Mutations in a minibinder directed at a DUF2268 domain-containing protein

A tryptophan in a loop marks the site considered here on a DUF2268 domain-containing protein from Pseudomonadota. The binder is a 67-residue miniprotein. All structures and binding outcomes below are computed predictions, and none has been measured experimentally.

Target sequence: MRALILIASPVALLQAQAAERIVSARHIVVQTDDVTRFFKVLDANQGRPSADDLQHGYLDAGTDALRSFTDRRIGSMERLARAIQDKPALFAKARTCATALPSIRTRVAAAVDRLGALLPSARFPPVTVLVGRGNSGGVTTEAGVVIGLEALCNADWMQTDIGDRFVHLIAHEYVHVQQPGARVDIEQPTLLYQTLLEGGAEYVAERISGQPANAHLQRWTQGRECALERAFLQDSMGTDLSRWLYNGPGDDARRGDLGYWIGYRIAHAYVARAADTRSGVAELLDVQPGNAAALLEASGWQPACGAGGSTQTRMP

Starting binder sequence: MKKRKFKLRRVSDSDPDNDEILTEEEALEVLQDSDLFGGSYEEIERGLNAYIEYEGSLKRLRSIPEE

A model of the two together, with the target as the first chain:
Amino acid sequence: MRALILIASPVALLQAQAAERIVSARHIVVQTDDVTRFFKVLDANQGRPSADDLQHGYLDAGTDALRSFTDRRIGSMERLARAIQDKPALFAKARTCATALPSIRTRVAAAVDRLGALLPSARFPPVTVLVGRGNSGGVTTEAGVVIGLEALCNADWMQTDIGDRFVHLIAHEYVHVQQPGARVDIEQPTLLYQTLLEGGAEYVAERISGQPANAHLQRWTQGRECALERAFLQDSMGTDLSRWLYNGPGDDARRGDLGYWIGYRIAHAYVARAADTRSGVAELLDVQPGNAAALLEASGWQPACGAGGSTQTRMP
Amino acid sequence: MKKRKFKLRRVSDSDPDNDEILTEEEALEVLQDSDLFGGSYEEIERGLNAYIEYEGSLKRLRSIPEE
């Protein structure tokens, strides 16, 4: 009796290679146990836990990320207990969003796998999702990414779909882990440098997550590109960030964080002109104060002020 | 062990002479009492660089380098 030799098809070999890359990325840890612990404490205490209930069932039983985040952002279990009583709608909404966490975990793992393929030097610290008191949505640290479930869930100006919102923000913060400059204390960064740092993160986050970068800005900026980009270029070598970055959500007259939108457009142009995508991404994410101007020039990016200029004609 | 000092300044204010100098304990209180969404920052122990909403304006909180 001859043993049957099964010859793998080219499709089966490609699927095996994709499965191996997924397996290599599954060591990434998306920790959601702190969320489970939080709601277990709520449920055990009729939605009104004491500070001691939270201390024992949430903080003491929690991750090291939760303890650090408590020291930095929550402050104390007394403050968390007060926030639960004062803001019941915030935590009720957070409970609803928590049902999306299994799908979010799967999508984040896929995005991190794509990051590893795109950037061979990538590091893979954990992502921790926890419940704070409403004052912090996402934090990038050397130890990883920390997400405030309740704050991000309440961020109605971001993507309407909760899964898309979480995956996009986590991907953005995870790209900051890859950027040496995001972790360097620079006394007075130029607007250009800081914009490339944030716009590079937005560009790579879109590529790995499949979620559109700056979705809320893309609609508002239509027809405004020339004026905005010229104004940015005039400010770009200065150190005043306030018109462009970290300036809140804005309003219908002017959206906030327009530097993220411009930085994305420069990042896209840079990678489009690179010899190959992987080297272009590595160079983009390695932006330094001393090379930001050279990176801008190499991108070939200019304000969209040409005849018939629209973003659609510039998105090859 | 020397405790680090920190600077706090409005994002709209580019003049470094307007930095408010904070102790580590004061910087921790500022970080706890601030709002921040969608931003990134480093931990205090690692040379904090955070863009926060504090006392009604956007501010930068950062460590002072040791020499």

That tryptophan, W157, lies against binder F37 in the starting model. The binder's first helix meets target R72 and R73, while its strands face the target loops around E187 and Y246.

In round 1, R60N is predicted to be strongly unfavorable for binding. Binder R60, on the fifth strand, forms a salt bridge with target D185 and hydrogen bonds to the backbone of I186 and E187. With asparagine, the binder cannot be placed reliably, perhaps because the short, neutral amide does not reach these partners. R60 stays.

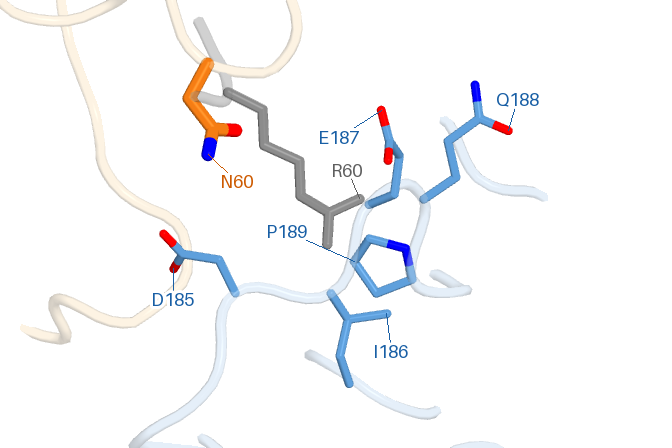
R60N with target D185, I186, E187, Q188 and P189, showing the old side chain in gray, the new in orange and target residues in blue. Dashes in these pictures mark polar contacts in a single prediction; the text follows the consensus of the predictions, so the two can differ.

After K7E in round 2, the binder is expected to bind far more loosely. K7, on its first strand, pairs with target E187. Glutamate would turn that attraction into repulsion, which may explain why no dependable binding arrangement emerges. K7 is retained.

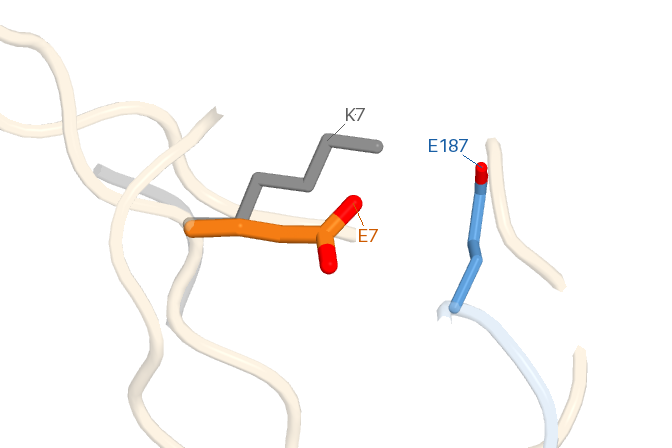
K7E with target E187, the variant laid onto the earlier design's pose.

Round 3 alters the binder by R60I. Its predicted grip is greatly loosened, and its placement is again uncertain. An isoleucine side chain offers neither charge nor hydrogen bonds to target D185, I186 and E187. The failure of both polar and nonpolar replacements suggests a need for arginine's reach and charge.

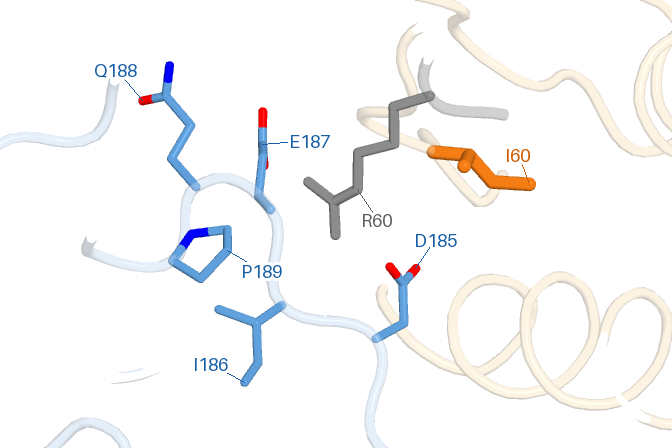
R60I with target D185 through P189, the variant laid onto the earlier design's pose.

In round 4, L31Q is computed to be unfavorable. Binder L31, in the first helix, rests against target R72 and R73, and its backbone hydrogen bonds to R73. Glutamine may suit the nonpolar stems of these arginines less well, although it yields no trustworthy pose to inspect. The starting sequence remains the best design so far.

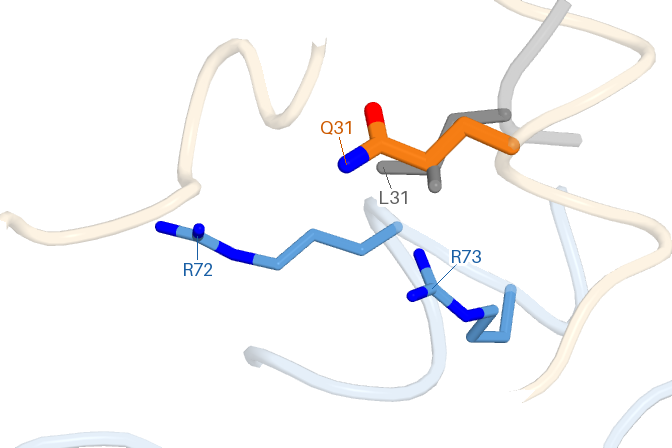
L31Q with target R72 and R73.

After L36S and R62I together in round 5, the binder is predicted to bind tighter. In a binder loop, S36 keeps the backbone hydrogen bonds to target N135 and G137 and adds a hydrogen bond to R73, which a leucine side chain cannot make. On the fifth strand, I62 gives up the salt bridge to target D185 and only grazes D185 and E187, while binder R9 gains a salt bridge and a hydrogen bond to E187. This round alone cannot divide the credit, and both mutations are carried forward.

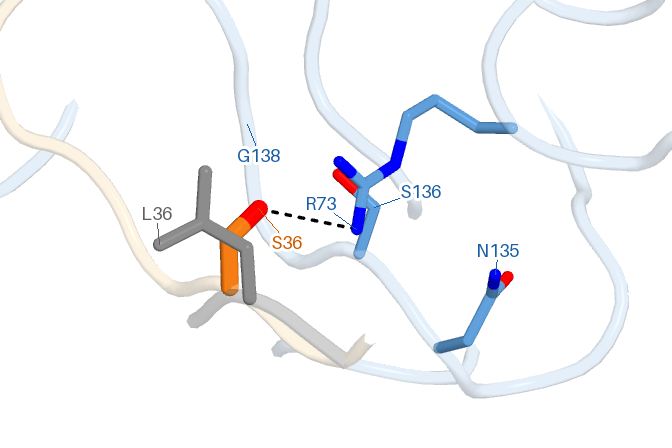
L36S with target R73, N135, S136 and G138.

Round 6 introduces Y51M, and the modelled grip loosens. Binder Y51, on the fourth strand, lies against target L241 and Y246, whereas methionine reaches only Y246. Binder Q32 and R60 each lose a hydrogen bond as well. The broad aromatic ring probably covers this hydrophobic patch better, and it is kept.

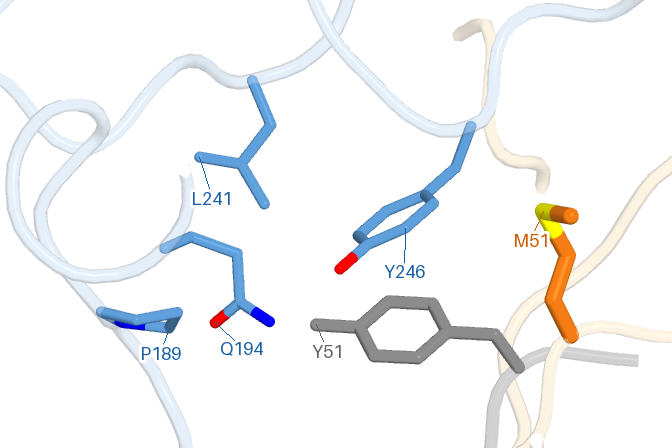
Y51M with target P189, Q194, L241 and Y246.

In round 7, S36L is predicted to be strongly unfavorable. Restoring leucine removes the hydrogen bonds to target R73 and G137, leaving the one to N135. New contacts from binder F37 to target M158 and from binder E42 to target R183 do not compensate. Because I62 is still present, the comparison isolates the serine and suggests that it drives the gain in round 5. S36 stays.

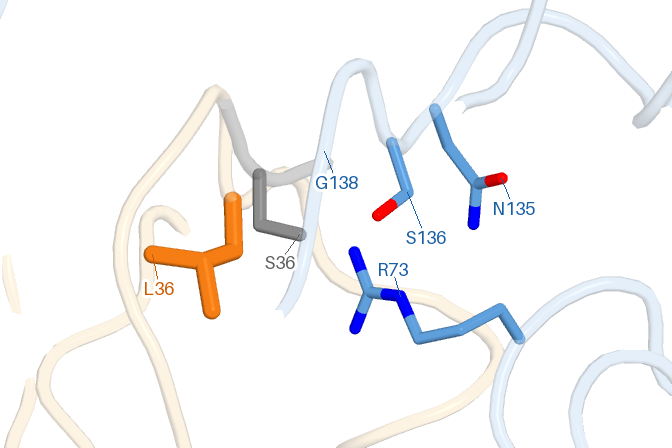
S36L with target R73, N135, S136 and G138.

After E42D in round 8, the binder is expected to bind about as before. E42, on its third strand, only brushes target T140, while aspartate forms a salt bridge with R73 and touches V139. These added contacts bring no clear benefit, for reasons the structure leaves open, and the mutation is not kept.

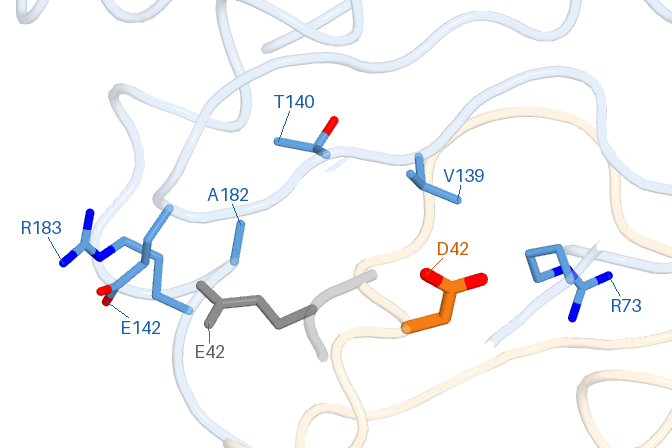
E42D with target R73, V139, T140, E142, A182 and R183.

Round 9 alters the same position by E42Y, and the predicted grip tightens. Where glutamate made little contact, tyrosine lies against target T140 and H176 and hydrogen bonds to H176. Binder E43 also gains a backbone hydrogen bond to target T140. The ring plausibly fills space that neither acid occupies and helps the two strands pair. Y42 joins the best design so far.

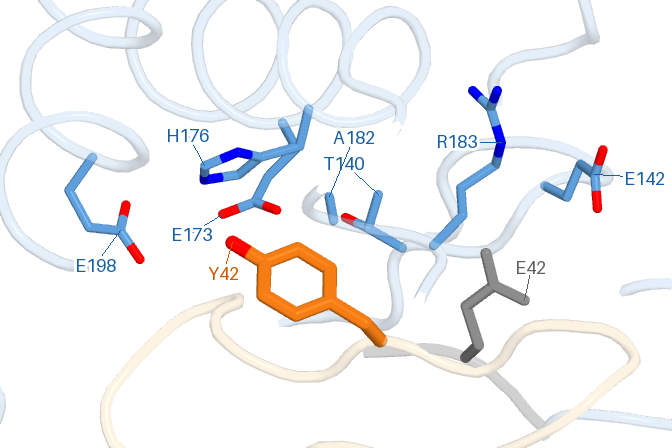
E42Y with target residues including T140, E173, H176 and R183.

In round 10, L31W is computed to be strongly unfavorable. Tryptophan still touches target R72 and keeps the backbone bond to R73, but the binder shifts, and its Q32 loses a backbone hydrogen bond to R72. Taken with L31Q, this suggests that the position needs a nonpolar side chain of moderate size. Leucine remains.

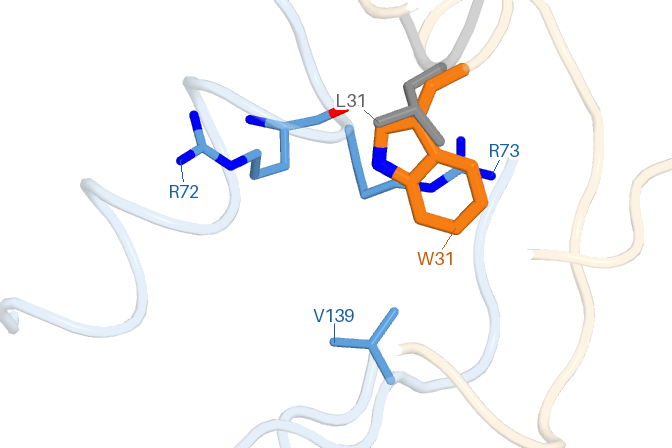
L31W with target R72, R73 and V139.

After E43M in round 11, the binder is predicted to bind far more loosely. E43, on its third strand, forms a salt bridge with target R72, touches T141 and pairs with the backbone of T140. In the variant the binder moves, and methionine ends up against target Y246. The negative charge probably helps hold this strand in place, and E43 is retained.

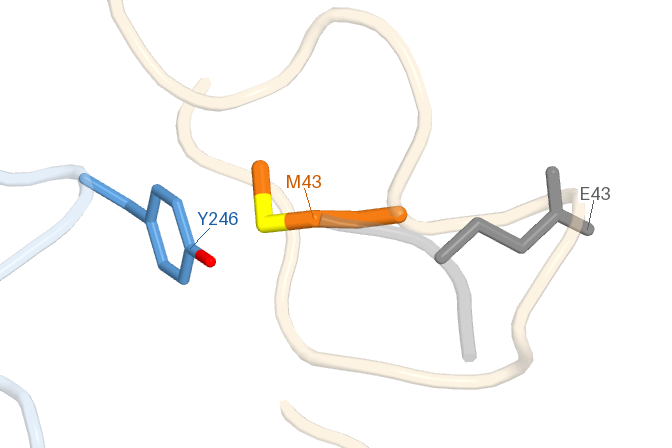
E43M with target Y246, the old binder laid onto the new pose.

Round 12 alters the binder by I44S. Its modelled grip is greatly tightened. On the third strand, isoleucine leans on target R183 and V184, whereas serine lies against target E142. Binder F37 gains contacts with target G137, L152 and M158, although a few others disappear, including the packing of binder Y42 against target H176. The smaller, polar side chain may let the binder settle so that F37 fits more fully. S44 is carried forward.

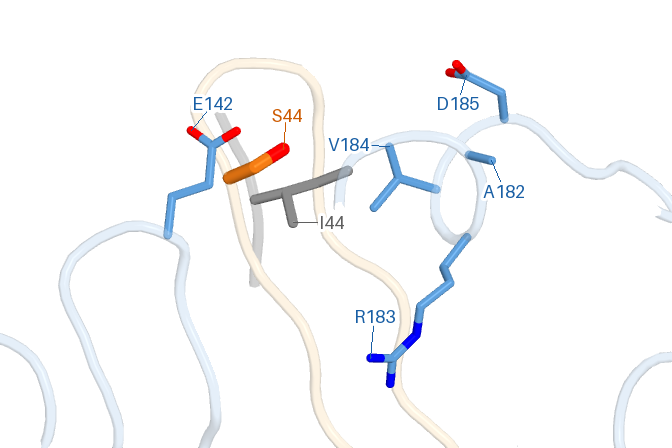
I44S with target E142, A182, R183, V184 and D185.

In round 13, K3R has essentially no predicted effect. Neither lysine nor arginine makes lasting contact with the target from this binder loop, and the charge is unchanged. K3 stays.

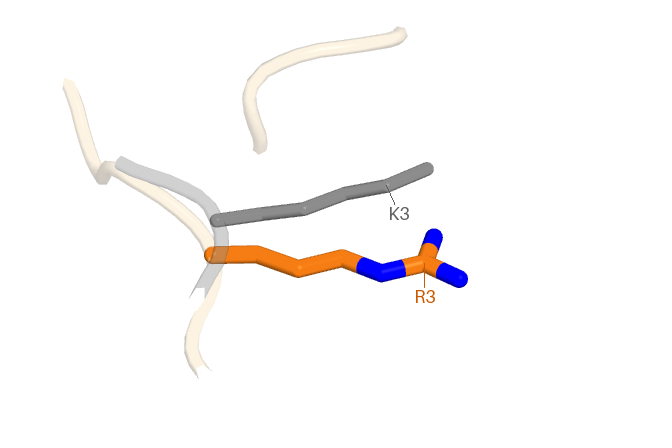
K3R, with no target residue close enough to be drawn.

After F37M and Y41T together in round 14, the binder is expected to bind much as before. From its loop, F37 touches target G137, A151, L152, A155, W157 and M158, of which methionine keeps only G137 and W157. On the third strand, threonine preserves tyrosine's contact with target V139 and its backbone bond to T140. New backbone hydrogen bonds from binder S36 and G39 may offset the lost packing, but the two mutations cannot be judged separately. Neither is kept.

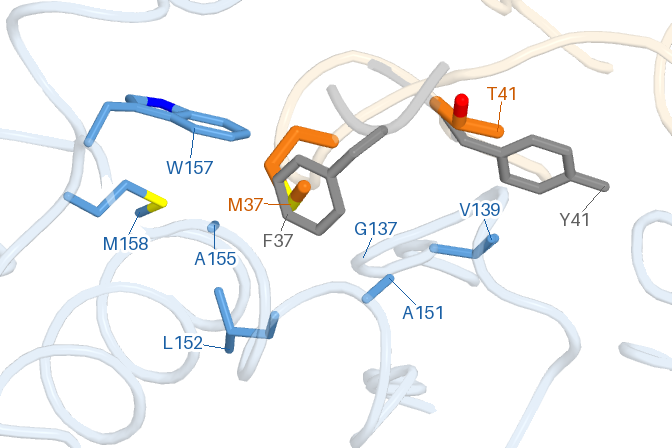
F37M and Y41T with target residues including G137, V139, L152 and W157, the old binder laid onto the new pose.

Round 15 introduces D19H, leaving the predicted grip about as it was. D19, in a binder loop, sits near the like charge of target E187, while histidine has no persistent partner. Any relief of repulsion may be cancelled by losses elsewhere, including the salt bridge from binder R9 to E187. D19 remains.

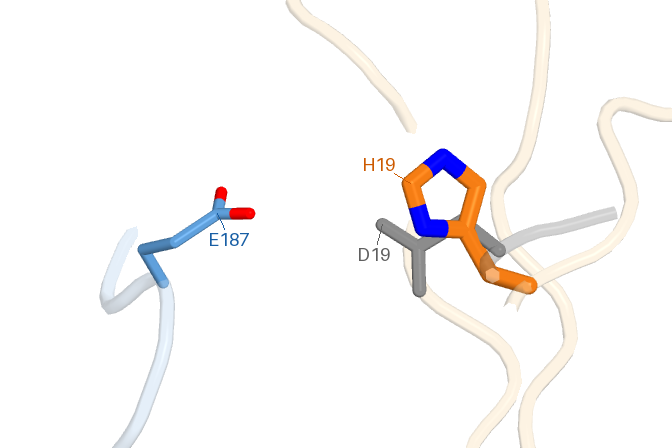
D19H with target E187.

In round 16, Y41F is computed to be roughly neutral. Phenylalanine keeps the contact with target V139 and the backbone bond to T140, and also touches R72. The tyrosine hydroxyl thus appears dispensable, but the mutation is not adopted.

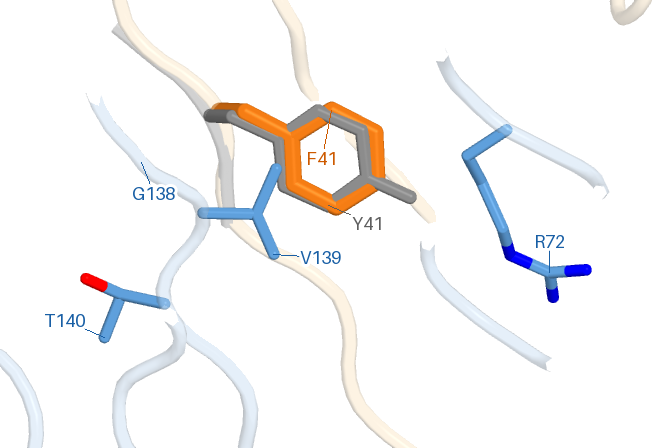
Y41F with target R72, G138, V139 and T140.

The best design overall comes from round 12 and carries L36S, E42Y, I44S and R62I. It is predicted to bind far better than the starting design, and its interface is modelled with confidence.

Final binder sequence: MKKRKFKLRRVSDSDPDNDEILTEEEALEVLQDSDSFGGSYYESERGLNAYIEYEGSLKRLISIPEE

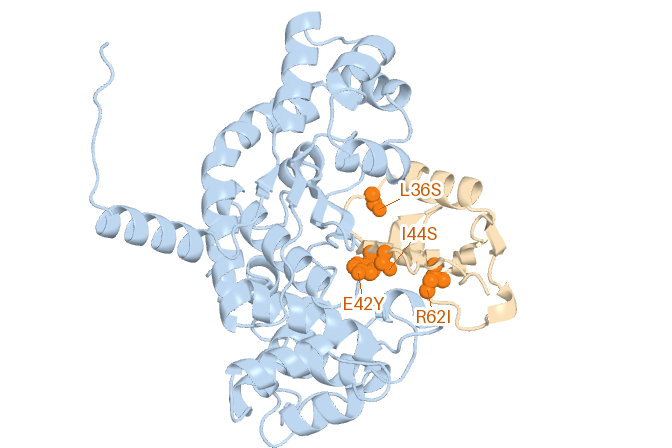
The whole final complex, with the target in pale blue, the binder in pale orange and side chains that differ from the start as orange spheres.

The predictions favor a binder whose third strand pairs with the target backbone at T140 and E142, with an aromatic residue at binder position 42, glutamate at 43 to meet target R72, and a small polar residue at 44. They also favor serine over leucine at binder position 36, although its hydrogen bonds are not evident in the final model. Binder K7 and R60 supply long, positive side chains to the target loop around E187, binder L31 supplies a medium-sized nonpolar group against target R72, and binder Y51 covers target L241 and Y246 with its ring.

Binder F37 fills the patch around target W157, though methionine is tolerated there alongside Y41T, and binder positions 3, 19 and 41 accept the replacements tried. The predictions argue against reversing the charge at binder position 7, removing it at 43 or 60, making 31 polar or very bulky, losing the ring at 51, and returning branched hydrophobic side chains to 36 or 44.